Designing a minibinder against sporulation initiation phosphotransferase F

A phenylalanine on a helix of bacterial sporulation initiation phosphotransferase F marks the site studied here, a patch of hydrophobic side chains bordered by acidic residues and loops. All structures and outcomes below are predictions from a structural model, plausible but untested by experiment.

Target sequence: MARILLVDDEPSVRLFYSAVLADEGYDVVEAPSGAEALRLLDAEPPDLIVLDIRLRSQSGLELLQHIASHPARVPVIILTAYASFQDDYTTWLAESYVLKSSDPTEFLAEVHRVLDRRMGRSANLPLRPRNTVSDALFPPSS

Starting binder sequence: MILSRDILRWIRRDPGAFERFKRERAHEYYERGMSDEEAYSRAFEAFLREAAEELERERRRRAR

This is the structural model for those sequences.
Amino acid sequence: MARILLVDDEPSVRLFYSAVLADEGYDVVEAPSGAEALRLLDAEPPDLIVLDIRLRSQSGLELLQHIASHPARVPVIILTAYASFQDDYTTWLAESYVLKSSDPTEFLAEVHRVLDRRMGRSANLPLRPRNTVSDALFPPSS
Amino acid sequence: MILSRDILRWIRRDPGAFERFKRERAHEYYERGMSDEEAYSRAFEAFLREAAEELERERRRRAR
Repeated sequence: MARILLVDDEPSVRLFYSAVLADEGYDVVEAPSGAEALRLLDAEPPDLIVLDIRLRSQSGLELLQHIASHPARVPVIILTAYASFQDDYTTWLAESYVLKSSDPTEFLAEVHRVLDRRMGRSANLPLRPRNTVSDALFPPSS
Repeated sequence: MILSRDILRWIRRDPGAFERFKRERAHEYYERGMSDEEAYSRAFEAFLREAAEELERERRRRAR
């Protein structure tokens, strides 16, 4: 069972995404701040960190950098209200970015994908982009 | 934990609720000079807060 650290300073957002992840069978640990996130990372590294880049504290941007340099090499998914690359190069350290949405389908797909790669070290074959465009063939959203 | 299950069920019952919420509240955020990205973030947080508050009001009504 994968353990996921969810970092977001808004309680209602943490409530929603914790429910989404727990419903999938993941073990969720919440952090309301960068300081708490670093404490939890040091105490017991999770399998994945889901990070809101827009934390009220200045540590939100530096948190991603600290995580990326941390010996545990825990992958990060950025979960943000809008995909943004304006002046924030730190977002390139993350495995994926996902827009916050009341429909969690894309978020869960990225969580599964990232965790599958981390947990499945059986093949290190070179990967080339596939010719398949699965987004156009997804089932209707619920 | 009980509350988290309730909010997920609430959201799943009406998949279009957030888009309607965002559209209805757009004026409030643009009057503050917010970027589109900032307005989206604020609307999503407010939507989830109002959902949680509604669930809490329902719980209080049952407690009477």

The 64-residue binder meets the target mainly through its first and third helices. Each round makes replacements in the parent, meaning the best design so far, and compares the variant with it.

Round 1. What happens when binder phenylalanine 44, in the third helix, changes to histidine? Prediction: Affinity is expected to fall sharply. Phe44 nestles among target Phe16, Tyr17 and the loop from Lys100 to Ser102, whereas the variant cannot be placed reliably. A smaller, more polar ring probably fills this recess poorly.

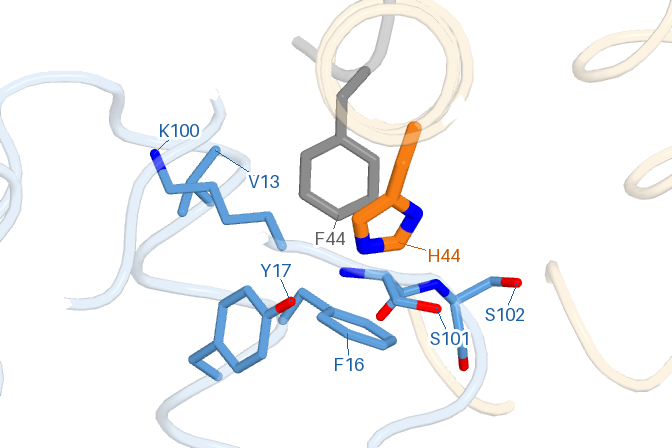
Phenylalanine 44 to histidine, with the old side chain gray, the new one orange, and target residues including Phe16, Tyr17 and Lys100 blue. Each close-up shows one of several predicted models, with close polar atoms joined by dashes; the discussion ignores those that don't recur across predictions.

Round 2. How does the binder fare with leucine 3 to tyrosine in the first helix and phenylalanine 47 to glutamine in the third? Prediction: The pair is predicted to weaken binding. Leu3 has no lasting target contact, Phe47 only grazes target Ser102, and the variant's placement is uncertain. The contacts do not explain the loss, and neither replacement can be singled out.

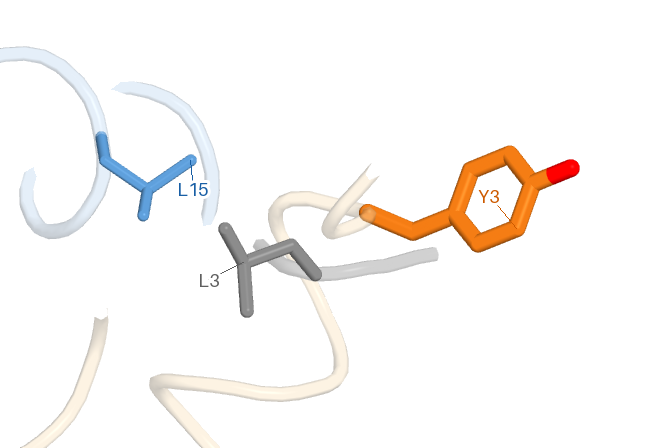
Leucine 3 to tyrosine, shown with target Leu15.

Round 3. What follows from serine 4 to tyrosine in the binder's first helix? Prediction: The variant is inferior by the score. Ser4 rests against target Ala19, and with tyrosine no dependable arrangement emerges. The bulky ring may lack room where the two helices meet.

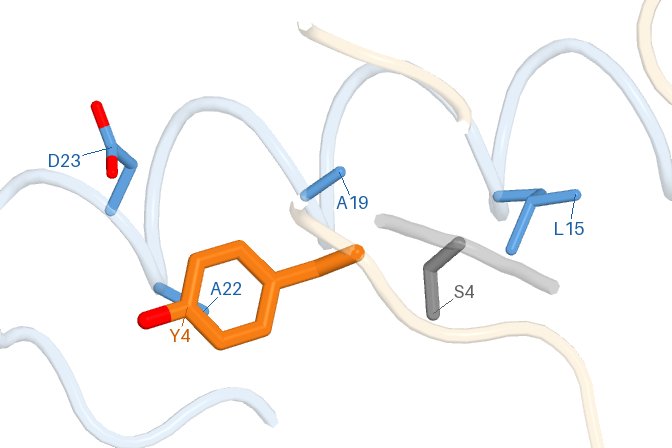
Serine 4 to tyrosine, with target Leu15, Ala19, Ala22 and Asp23.

Round 4. What does arginine 49 to asparagine do in the binder's third helix? Prediction: Expected affinity is essentially unchanged, so the parent stays. The salt bridge to target Glu10 gives way to a hydrogen bond with target Ser12, while binder Arg5 gains a salt bridge to target Asp23. These gains may offset the loss.

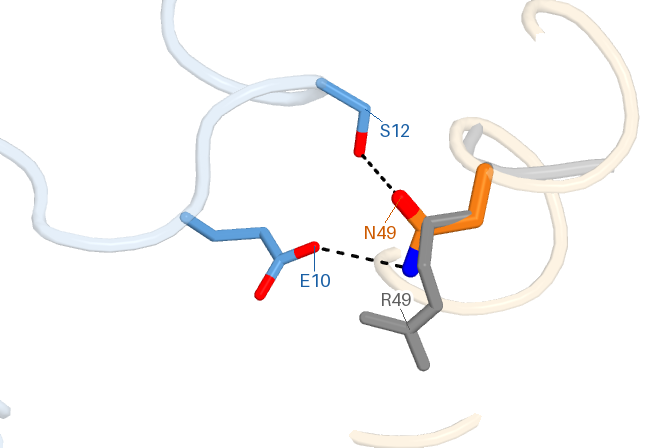
Arginine 49 to asparagine, with target Glu10 and Ser12.

Round 5. What if binder phenylalanine 47 changes to proline? Prediction: This is predicted to diminish binding greatly. Phe47 makes only glancing contact with target Ser102, yet the variant has no reliable placement. Proline lacks the backbone hydrogen that a helix needs, so it probably distorts the third helix and its neighboring interface residues.

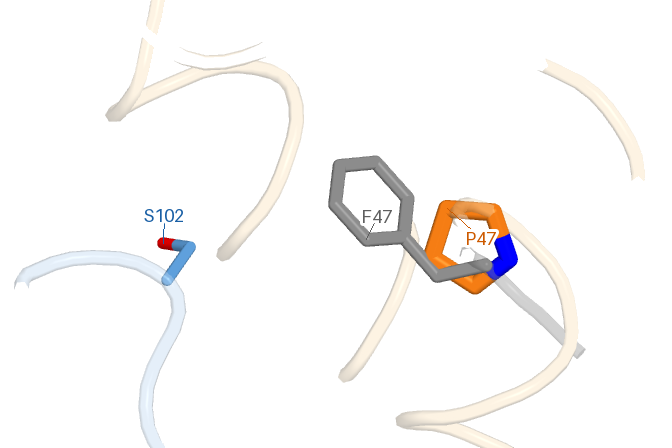
Phenylalanine 47 to proline, with target Ser102.

Round 6. How does leucine 3 to isoleucine affect the binder? Prediction: The variant is about level with the parent and is not kept. Ile3 brushes target Leu15, where Leu3 had no consistent contact. Exchanging similar hydrophobic side chains at the rim seems to matter little.

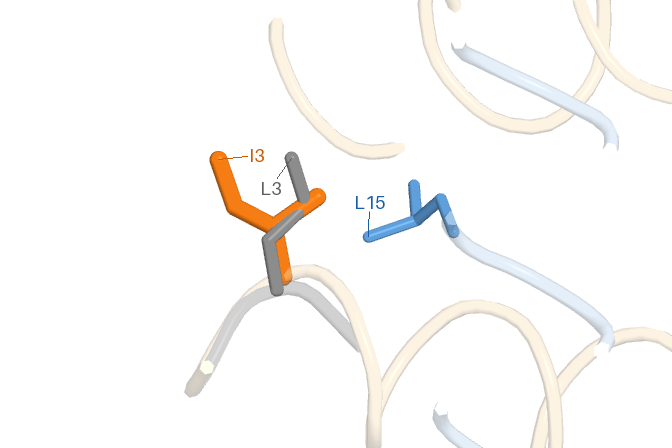
Leucine 3 to isoleucine beside target Leu15, with the old binder overlaid on the new pose.

Round 7. What comes of isoleucine 7 to phenylalanine in the binder's first helix? Prediction: It is expected to enhance affinity, and the variant becomes the parent. Ile7 lies against target Leu15, while Phe7 reaches both Leu15 and Phe16. The larger ring likely covers more of this hydrophobic surface and shields it from water.

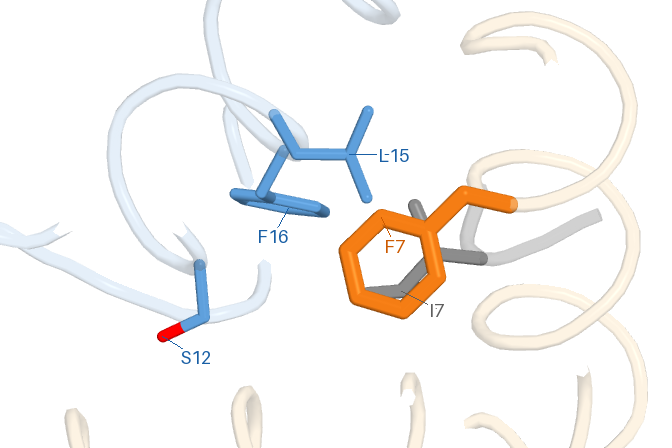
Isoleucine 7 to phenylalanine, with target Ser12, Leu15 and Phe16.

Round 8. What is the effect of glutamate 37 to aspartate with alanine 52 to leucine, both in the binder's third helix? Prediction: The predicted effect is positive, and both are carried forward. Asp37 preserves glutamate's contacts with target Tyr82 and Ser84, including hydrogen bonds to Ser84 and the backbone of Ala83 and Ser84. Leu52 reaches target Leu15, which alanine did not, and binder Tyr40 gains contact with target Ala81. Added hydrophobic burial and a less flexible acidic side chain could each contribute.

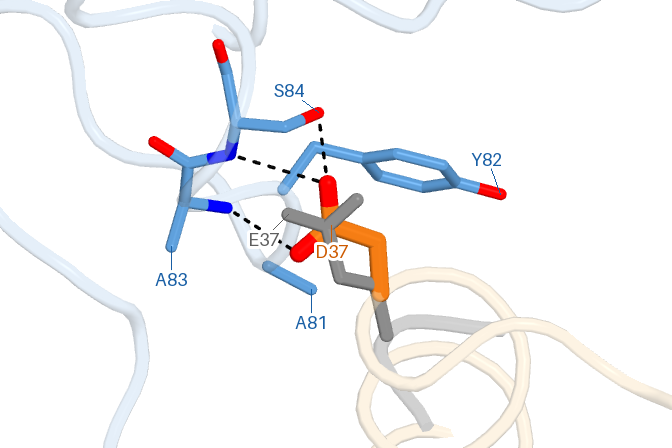
Glutamate 37 to aspartate, with the target loop from Ala81 to Ser84.

Round 9. How do leucine 8 to methionine and isoleucine 11 to histidine play out in the binder's first helix? Prediction: They are expected to reduce affinity substantially. Leu8 touches target Phe16, Ala19, Val20 and Asp23, but Met8 retains only Val20. Position 11 leaves Phe16 to form a hydrogen bond with the backbone of target Ser102. Uncovering the hydrophobic patch probably outweighs both that bond and a new contact between binder Leu52 and target Ser12.

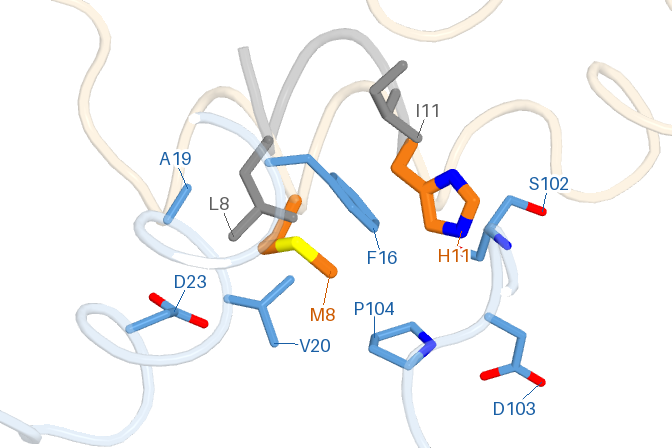
Leucine 8 to methionine and isoleucine 11 to histidine, with target residues including Phe16, Val20 and Ser102.

Round 10. Where do phenylalanine 7 to tryptophan and, in the third helix, glutamate 38 to valine leave the binder? Prediction: It is far inferior by the score. Trp7 still meets target Leu15 and Phe16, and Val38 leans on target Tyr82, which Glu38 only skimmed. However, binder Arg12 loses its salt bridge to target Asp23. The larger ring might shift the first helix, though either replacement could be responsible.

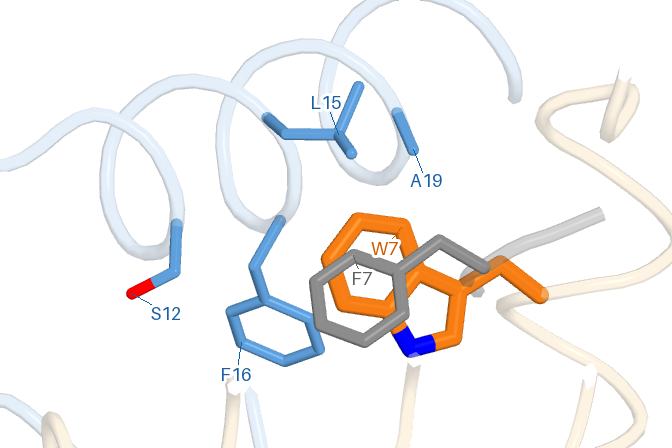
Phenylalanine 7 to tryptophan, with target Ser12, Leu15, Phe16 and Ala19.

Round 11. What about alanine 43 to threonine with alanine 51 to glutamine, in the binder's third helix? Prediction: Together they are predicted to strengthen binding, and both join the parent. Neither position holds a stable target contact before or after, so the contacts leave this gain unexplained.

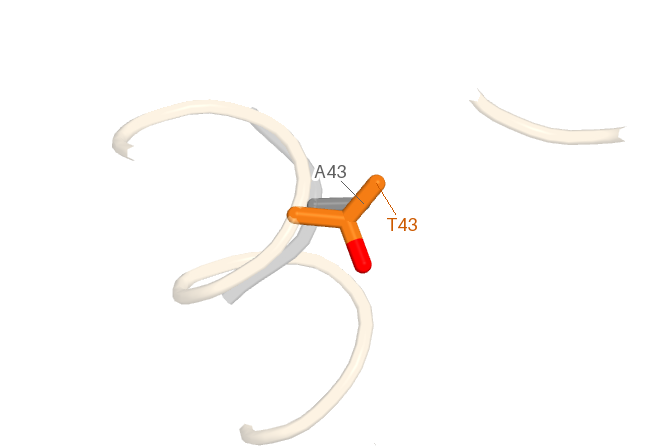
Alanine 43 to threonine, with no target residue near enough to draw.

Round 12. What results from phenylalanine 44 to glutamine alongside glutamate 45 to aspartate in the binder? Prediction: The predicted effect is strongly negative. In the parent, Phe44 sits among target Val13, Tyr17 and Lys100 to Ser102, while Glu45 lies near the like charges of target Asp9 and Glu10. The variant finds no convincing fit. Round 1 suggests that losing the phenyl ring is costly, although Asp45 may also contribute.

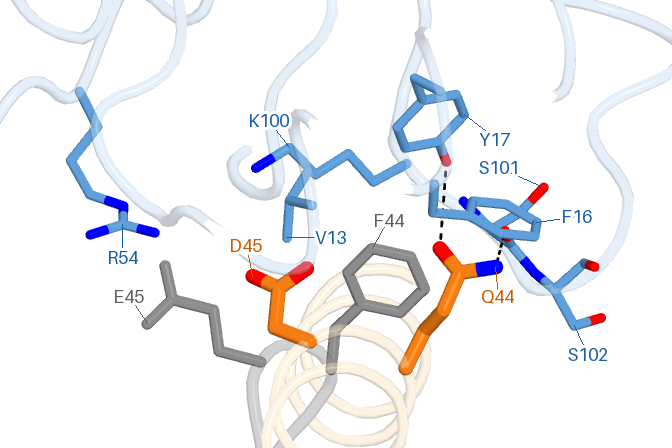
Phenylalanine 44 to glutamine and glutamate 45 to aspartate, with target residues including Val13, Tyr17 and Lys100.

Round 13. How does the binder respond to aspartate 37 to glycine plus leucine 48 to valine, both in the third helix? Prediction: The pair is predicted to weaken binding severely. Asp37 hydrogen bonds to the target loop at Ala83 and Ser84, Leu48 covers target Ser12, Val13 and Phe16, and the variant cannot be positioned with confidence. Glycine has no side chain to offer the loop and valine has a shorter reach, so both anchors may suffer.

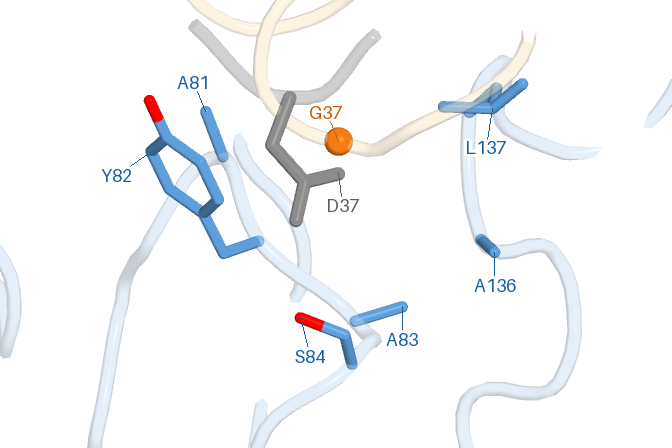
Aspartate 37 to glycine, with target residues including Tyr82, Ala83 and Ser84.

Round 14. What happens with isoleucine 2 to proline, in the loop before the binder's first helix? Prediction: It is predicted to boost binding and is carried forward. Neither side chain steadily touches the target, but binder Leu3 now meets target Leu15, while binder Glu38 loses contact with target Tyr82. The benefit seems indirect, perhaps because proline steadies the start of the helix.

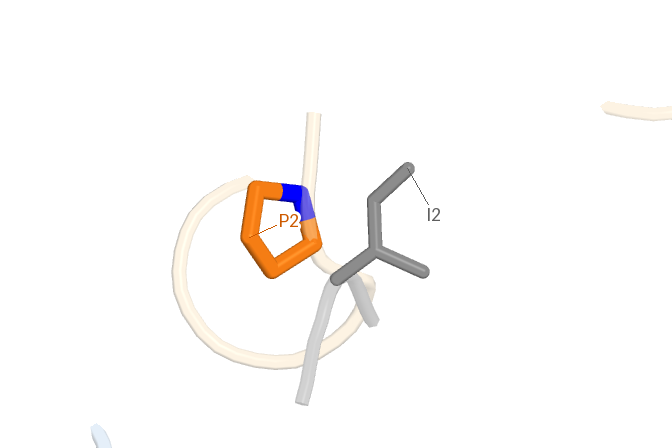
Isoleucine 2 to proline, with no target residue close enough to appear.

Round 15. What do phenylalanine 47 to arginine and arginine 49 to methionine do to the binder? Prediction: They are expected to reduce affinity greatly. Phe47 lies at the fringe by target Ser102, Arg49 pairs with target Glu10, and the variant's binding arrangement is unresolved. Losing that salt bridge was tolerated in round 4, which hints that Phe47 matters, possibly for the binder's own fold. Methionine cannot hydrogen bond as asparagine does, however, so the cause remains open.

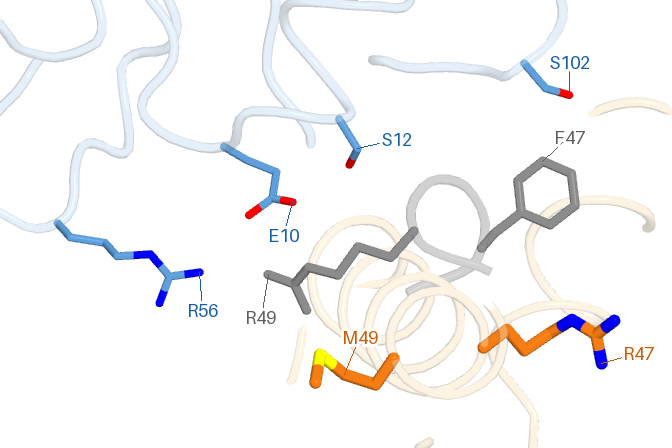
Arginine 49 to methionine and phenylalanine 47 to arginine, overlaid on the parent's pose, with target Glu10, Ser12, Arg56 and Ser102.

Round 16. What follows from arginine 12 to isoleucine in the binder's first helix and aspartate 37 to isoleucine in its third? Prediction: A large drop in affinity is expected. Ile12 touches target Pro104 instead of bridging to Asp23, and Ile37 meets target Tyr82 and Phe85 without the hydrogen bonds to Ala83 and Ser84. Other contacts rearrange, with binder Ser41, for example, leaving Tyr82 for target Lys100. Hydrophobic contacts appear to be poor substitutes for these matched polar interactions.

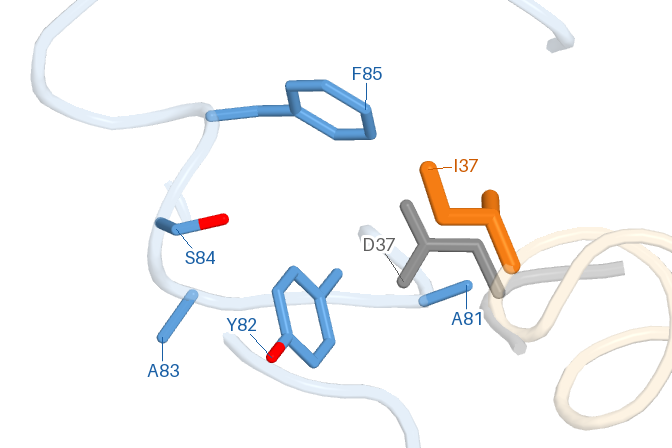
Aspartate 37 to isoleucine, with target Ala81 through Phe85.

Round 17. How does glutamate 38 to asparagine affect the binder? Prediction: It is predicted to diminish binding. Asn38 rests on target Tyr82 and hydrogen bonds to it, where glutamate scarcely made contact, but binder Phe44 loses touch with target Ser102. The local gain may come at the cost of how well Phe44 is seated.

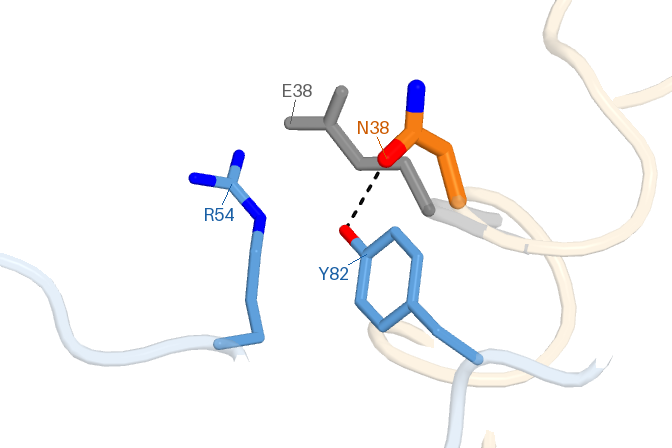
Glutamate 38 to asparagine, with target Arg54 and Tyr82.

The best design is the parent formed in round 14, far superior to the start by the score. It carries isoleucine 2 to proline, isoleucine 7 to phenylalanine, glutamate 37 to aspartate, alanine 43 to threonine, alanine 51 to glutamine and alanine 52 to leucine.

Final binder sequence: MPLSRDFLRWIRRDPGAFERFKRERAHEYYERGMSDDEAYSRTFEAFLREQLEELERERRRRAR

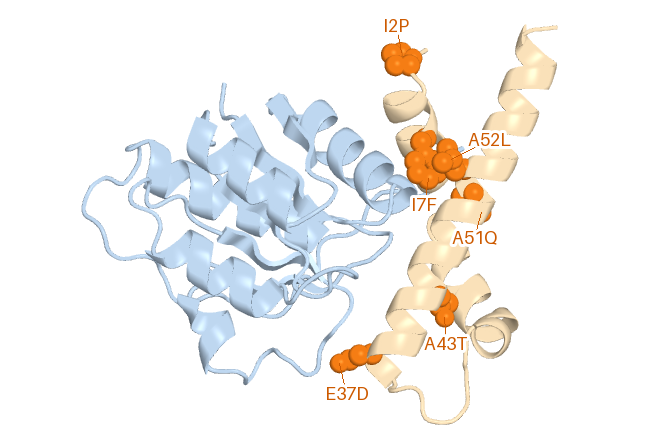
The final complex, with the target pale blue, the binder pale orange, and side chains that differ from the start as orange spheres.

The predictions favor broad hydrophobic coverage of the target helix around Leu15 and Phe16, supplied by binder Phe7, Leu8, Ile11, Leu48 and Leu52. They also favor phenylalanine at binder position 44, between target Tyr17 and the Lys100 loop. At the edges, they prefer polar partners: an acidic side chain at binder position 37 for target Ala83 and Ser84, and binder Arg12 opposite target Asp23. Single replacements support the choices at positions 7 and 44, while the others rest on contacts and paired replacements.

The predictions argue against polar substitutes for binder Phe44, tyrosine at position 4, asparagine at 38, and giving up Phe47 despite its slight contact. Proline is favored just before the first helix but disfavored at position 47 within the third. A new hydrogen bond or hydrophobic contact is unlikely to improve predicted binding if it displaces the interactions that already carry the interface.